Nanobody variants against Cyclin-U4-1

Our target is Cyclin-U4-1, a member of the cyclin family from Arabidopsis thaliana. The site we are looking at is mostly helical, with some loop residues, and it combines hydrophobic side chains with charged and polar ones.

Here is the target sequence: MAELENPSVMSKLIAFLSSLLERVAESNDLTRRVATQSQRVSVFHGLSRPTITIQSYLERIFKYANCSPSCFVVAYVYLDRFTHRQPSLPINSFNVHRLLITSVMVAAKFLDDLYYNNAYYAKVGGISTKEMNFLELDFLFGLGFELNVTPNTFNAYFSYLQKEMTLLQPLSLVVVPSSRSLITFNDDEASHQKQQQQQLAV

Our binder is a nanobody, and it starts as: QLQLVESGGGLVQAGGSLRLSCTASGSAEFMGWFRQGPGKEREFVAVIFVADGETYYVDSVKGRFTISRDNAKNTLYLQMNSLKSEDTAVYYCAALARIDGSFRMYWGKGTRVTVSS

Here is the predicted structure of the unmutated complex.
């Protein structure tokens, strides 16, 4: 939509995504403490919590990734898909930063005519190129390499985000699931469980 | 369309070795090997990133398999040593590439590896 070209709209989108992901991460951090045997460590899981906030990190990505604004909506779609395909790997404070840079990078490579190599995105994300490579591989495998986002799916997610930005009522992460009802391919296969097992065994 | 052609599969006794080859018709961000065993999902085996030469392996093959690439021949190799019956699978060459504006995985037709005990 032309609305994403408005800097004020993008500033609000970045702030909202940051707030949403912080609340999701806090909730999942509590679940991890209670159910210690149920959550798995993945390549996205850092050794310690990053000191940079989710908001500052996402603002840095927006400033330096040099990608179209639509990539942030698509990255959110990818994160939602990833968490549903990988239920033992919920977004938490140890993995959200790596998931953010990886999802934006993959969105930029899929959507934009001008995109950059992994060394560039690694620099934006504050990680090594070797780590960026491994994160890309695991993210793509975790998504089953399904990167297409239809206009209807994009509009459903963007409309959800716009509504939440105006309401100031941060509830649970609720996704408008029109794309899921239209996804008849491999989403219902056991590929989620096998991909999880492969990632967890790494 | 990126063409990937595998070769080198066959029947081998446990403890033996095989070398798989994959010739590519163009360039890729990364190239790798995936495998699908009987009644199983396709799984990651090994990947090499073209720009920096970095390699990544699934834990079950570390120390036994080596991925490499000959830049001059645009050919990917998988040296498989100390083969086990659990390595029996169809091995697929794969590449992540942008061709004609399309960013996606490209797959070869596969080469069969059978490890007998």

Residues are numbered sequentially along each chain, not by an antibody scheme. Every structure, and every gain, loss or lack of effect, is a computational estimate rather than a measurement.

At the start, binder F30, F44 and V47 gather around target L137, while binder F34 and L96 meet target F141 and L140. The nanobody's third binding loop, CDR3, reaches target K109, F110 and Y115. We compare each mutant with the reference, meaning the best design so far.

1. We begin with F103->L in CDR3, where the phenylalanine rests against target K109, F110 and L147. Predicted affinity falls, and the starting design remains the reference. Leucine keeps the first two partners but loses target L147, and new contacts elsewhere do not compensate. In this setting, the smaller side chain may fill the patch less well.

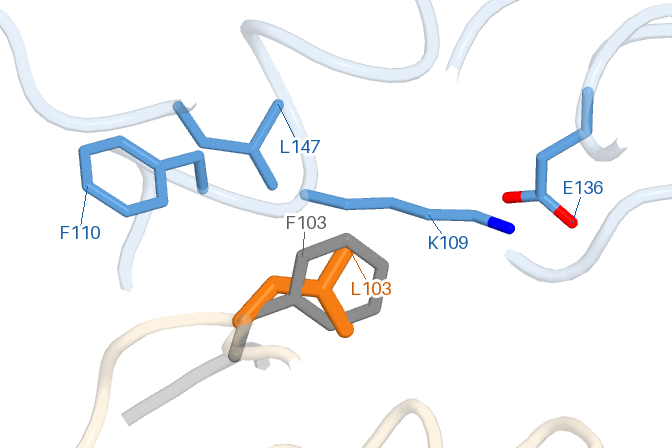
F103->L beside target K109, F110 and L147, with the old side chain gray, the new one orange and target residues blue. The close-ups each come from a single predicted structure, whose polar contacts are dashed; some don't hold up in repeat predictions, and the text doesn't count them.

2. This mutant combines E54->D, L96->F, F103->L and R104->G. Binder E54 lies against target K130, L96 against target L140, and F103 against target K109, F110 and L147; R104 has no stable partner. Predicted affinity rises, and all four changes enter the reference. The nanobody shifts, D54 hydrogen-bonds to target N133, and F96 spans target L140 and L147. Perhaps its ring covers surface that L103 vacates, but we cannot credit any single change.

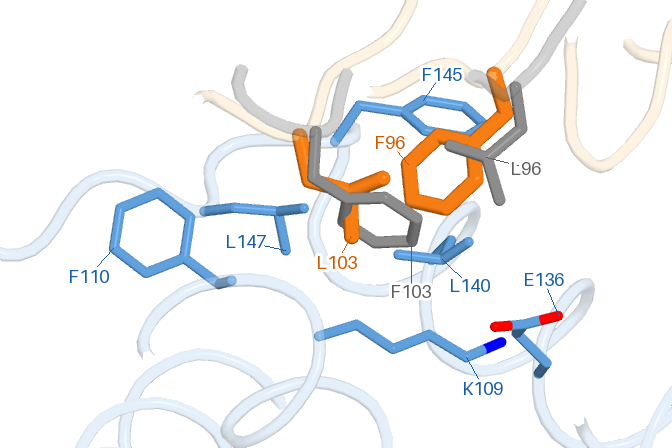
F103->L and L96->F among target K109, F110, L140, F145 and L147.

3. D100->R reverses the charge of a CDR3 residue that makes no lasting contact with the target. The predicted effect is slightly positive, so we carry R100 forward. The arginine finds no regular partner either, leaving this small gain unexplained by contacts.

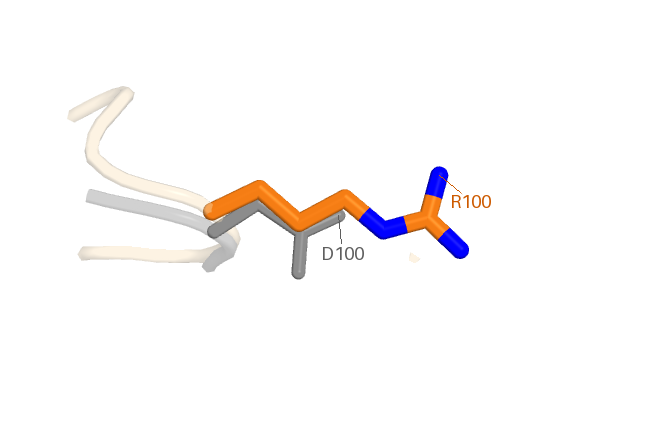
D100->R, with no target residue near enough to draw.

4. With A51->D, an acid replaces an alanine that does not engage the target. The change is predicted to be neutral and is not kept. Aspartate only grazes target N117, probably too lightly to help. Meanwhile binder R98 loses its hydrogen bond to target K109, and L103 loses a contact it has in the current reference with target L147.

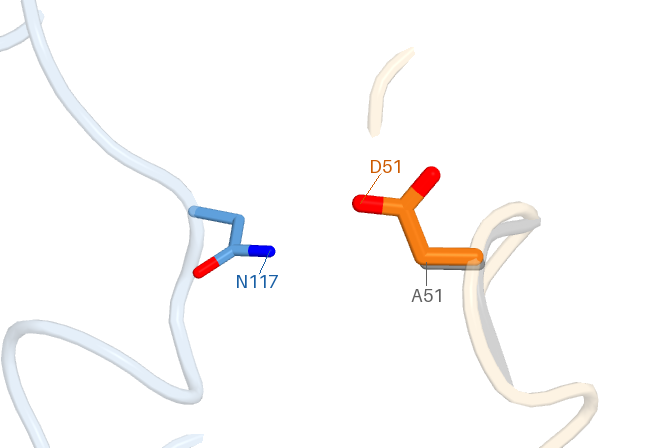
A51->D next to target N117.

5. I99->R puts a charge in place of a hydrophobic CDR3 residue with no consistent target contact. Predicted affinity probably falls, and we keep isoleucine. Arginine also lacks a partner, so the contacts offer no explanation, though an effect on loop shape is conceivable.

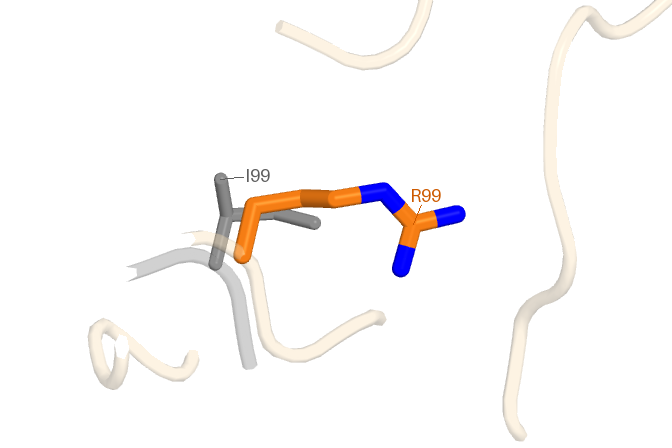
I99->R, with no target residue within drawing distance.

6. Now take F49->Y, A51->G, R100->G and G104->K together. Of the old residues, only F49 reliably touches the target, at N133 and L137. The combination is predicted to be strongly deleterious, and the reference stands. The mutant cannot be placed on the target with confidence, so we have no new contacts to read. Adding two glycines and removing another might disturb the binding loops.

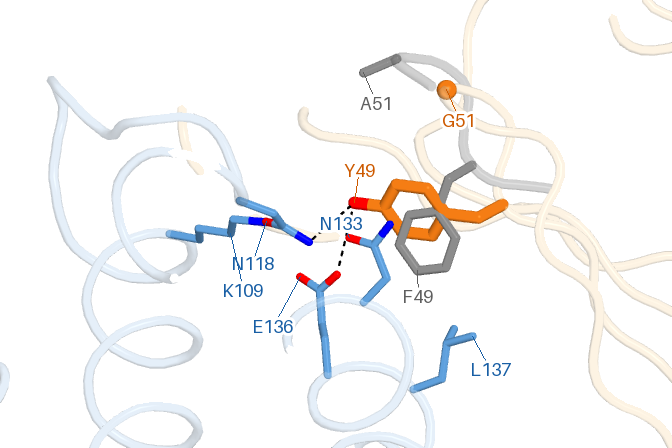
F49->Y and A51->G with target K109, N118, N133, E136 and L137.

7. R98->K exchanges one positive side chain for another. The arginine hydrogen-bonds to the backbone of target K109, F110 and D112 and leans on target Y115. Predicted affinity rises, and K98 joins the reference. Lysine has the same partners, so these alone do not explain the gain. Its compact ammonium group may fit among the backbone carbonyls better than arginine's broad guanidinium.

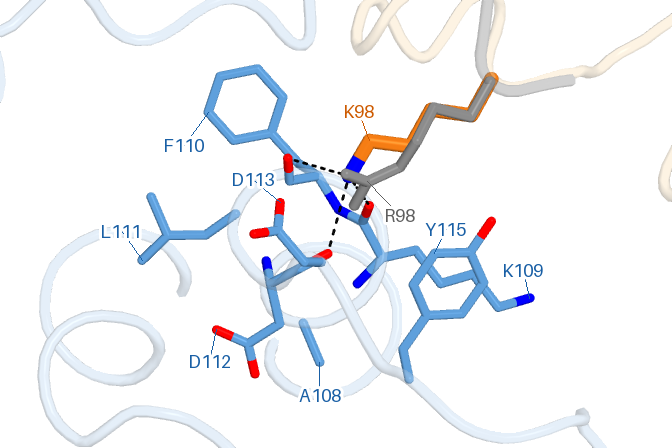
R98->K near target K109, F110, D112 and Y115.

8. In the reference, binder D54 forms a salt bridge with target K130 and a hydrogen bond with target N133. D54->Q removes its charge and lengthens it. Predicted affinity hardly moves, and D54 stays. Glutamine merely brushes both partners, while binder Y56 settles against target K130 and binder Q1 reaches target V202. Either these contacts compensate, or the lost ones contribute little.

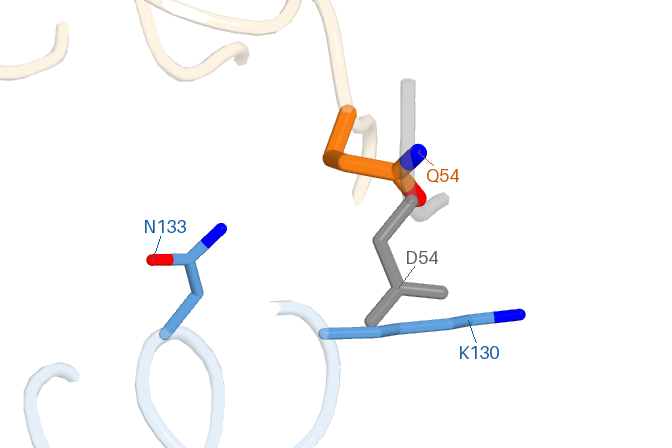
D54->Q alongside target K130 and N133.

9. Here we have F49->Y, K98->R, I99->V and L103->F. Beforehand, F49 touches target N133, K98 holds its backbone site and target Y115, I99 is unpartnered, and L103 meets target K109, F110 and L147. The predicted effect is negative, so none is retained. Y49 gains hydrogen bonds to target E136 and the N133 backbone, and V99 skims target A201. However, R98 loses the bond to target F110, and F103 trades target F110 and L147 for Y115. A poorer CDR3 fit may outweigh the gains.

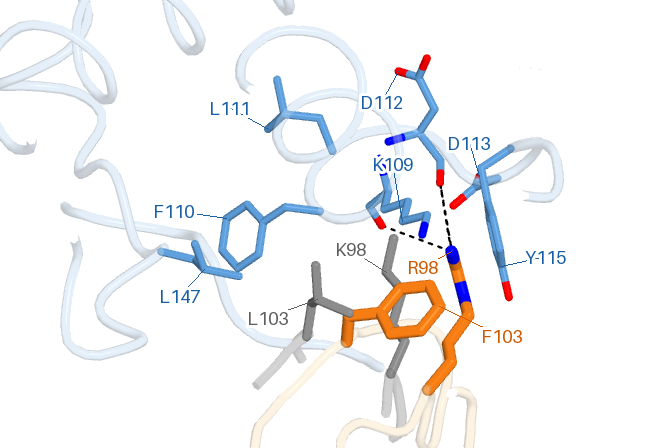
K98->R and L103->F with target K109, F110, D112, Y115 and L147.

10. M105->W enlarges a binder residue that sits against target F145. The mutant is predicted to be neutral, leaving the reference as it is. Tryptophan meets the same phenylalanine, while elsewhere some polar contacts appear and binder F96 loses target L147. The extra bulk seems to bring no net benefit.

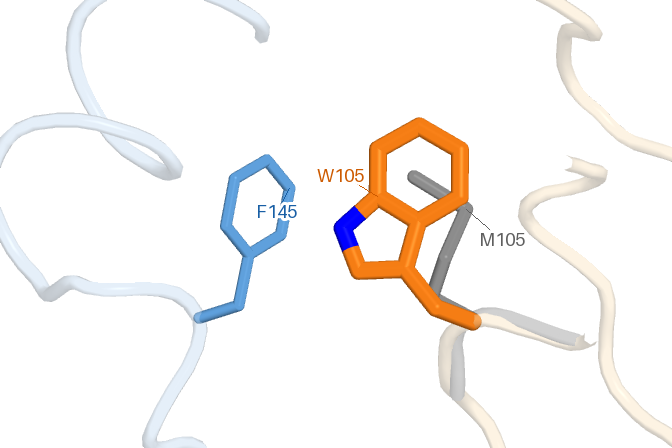
M105->W at target F145, with the old binder laid onto the new pose.

11. F30->D swaps an aromatic ring, lying across target L137 and L140, for a short acid. Predicted affinity falls sharply, and we retain F30. No reliable binding arrangement emerges. A likely reason is that aspartate removes hydrophobic cover from the two leucines and brings a charge that is costly to bury.

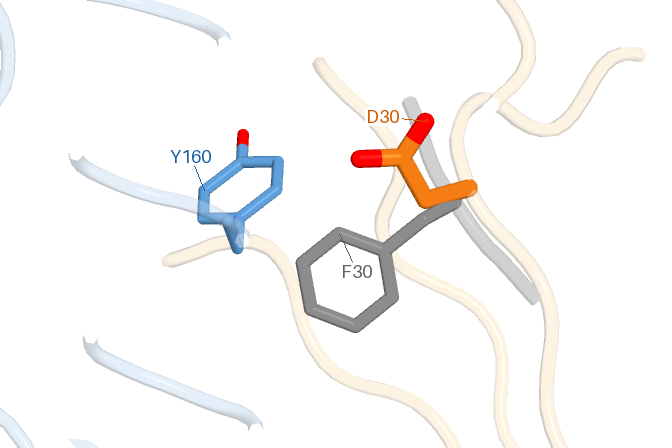
F30->D with target Y160, the old binder superimposed on the new pose.

12. E29->Q neutralizes a glutamate that forms a salt bridge with target K109 and a hydrogen bond with target Y115, but also sits near the negative target E136. Predicted affinity is essentially unchanged, so E29 remains. Glutamine hydrogen-bonds to both K109 and Y115, while a few contacts elsewhere drop away. Losing an attraction and a repulsion together may roughly cancel.

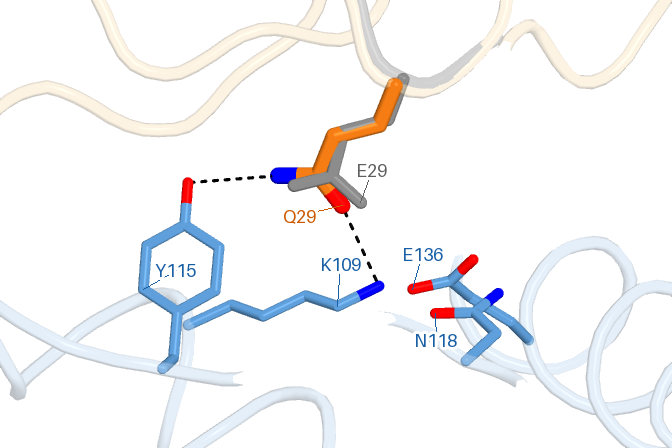
E29->Q among target K109, Y115, N118 and E136.

13. Consider F96->P, I99->R, R100->S and L103->F. Binder F96 covers target L140, F145 and L147, and L103 meets target K109, F110 and L147; the other two lack regular partners. The predicted effect is strongly negative, and the mutant is set aside. Proline holds none of the contacts of F96, while F103 keeps target F110 and L147. Losing the ring at 96 and constraining the backbone there is a plausible cause, although that change is not isolated.

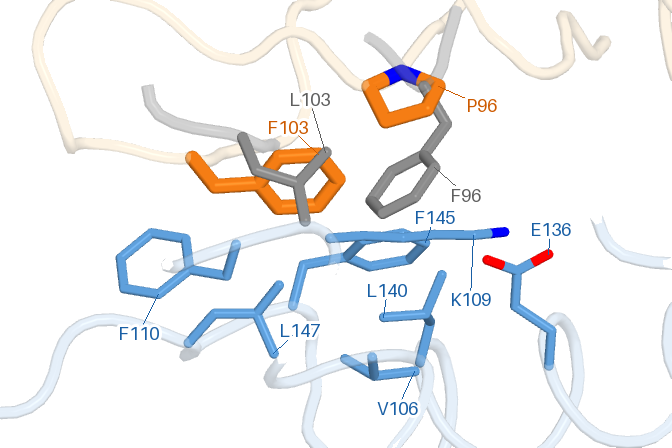
L103->F and F96->P facing target K109, F110, L140, F145 and L147.

14. F49->Y now comes with I99->V, R100->G and G104->R. F49 rests on target N133, and the three CDR3 residues have no persistent contacts. Predicted affinity falls, so the reference holds. Tyrosine again hydrogen-bonds to target E136 and the N133 backbone, the other three stay unpartnered, and binder F96 loses target F145. The new bonds may not repay the cost of taking the hydroxyl out of water, or the loop changes may act indirectly.

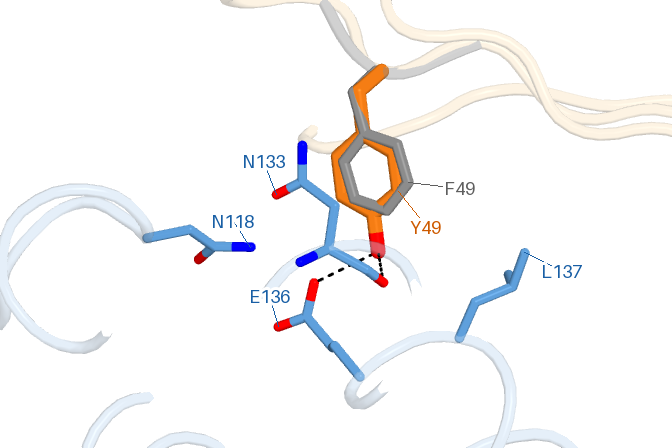
F49->Y beside target N118, N133, E136 and L137.

15. M105->T puts a small polar residue where methionine contacts target F145. The change is predicted to be neutral, and methionine stays. Threonine scarcely reaches the ring. Together with the tryptophan result, this suggests that the contact matters little.

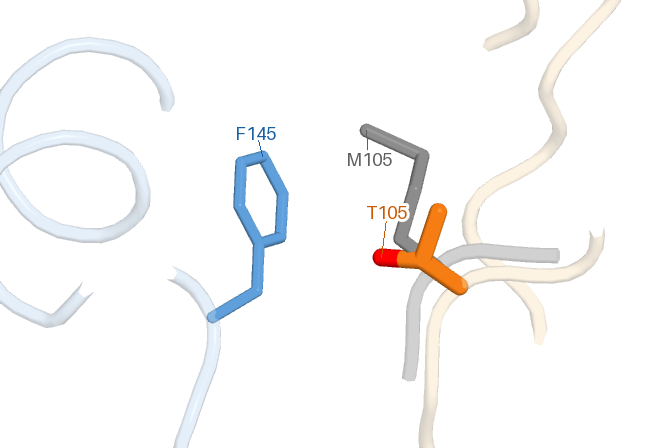
M105->T next to target F145.

16. Y56->R replaces a tyrosine that hydrogen-bonds to the backbone of target K130 and lies along target N133, F134 and L137. Predicted affinity stays about level, and the reference keeps Y56. Arginine preserves the contact with target F134 and adds a salt bridge to target D138, which may offset what is lost.

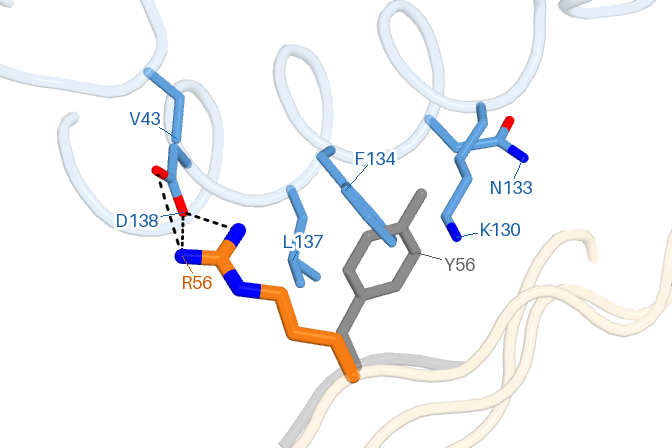
Y56->R with target K130, N133, F134, L137 and D138.

The best design overall is mutant 7, which carries E54->D, L96->F, R98->K, D100->R, F103->L and R104->G. Its predicted affinity is far above that of the start, and its interface is modelled with confidence.

Its sequence is: QLQLVESGGGLVQAGGSLRLSCTASGSAEFMGWFRQGPGKEREFVAVIFVADGDTYYVDSVKGRFTISRDNAKNTLYLQMNSLKSEDTAVYYCAAFAKIRGSLGMYWGKGTRVTVSS

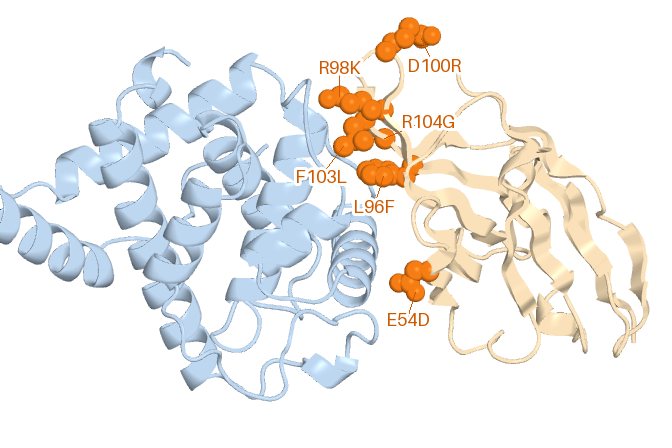
The whole final complex, with the target pale blue, the binder pale orange and side chains that differ from the start as orange spheres.

So what does this target want? The predictions favor hydrophobic cover for target L137, L140, F145 and L147, supplied by aromatic rings at binder positions 30 and 96. Binder F34, F44 and V47 extend that cover around target L137 and F141, though no mutant tests them. At binder position 98, lysine is favored over arginine for the target backbone around K109 to D112. Leucine at 103 belongs to the favored combination that includes F96, yet alone it is predicted to be deleterious.

There is more freedom at binder positions 29 and 54, which tolerate glutamine, at 56, which tolerates arginine, and at 105, which accepts larger or smaller residues. The predictions argue against an acid at 30 and probably against arginine at 99. They also disfavor every mutant with proline at 96 or tyrosine at 49, although neither change appears alone. Overall, they favor preserving the hydrophobic patch and the fit of CDR3 over simply adding hydrogen bonds.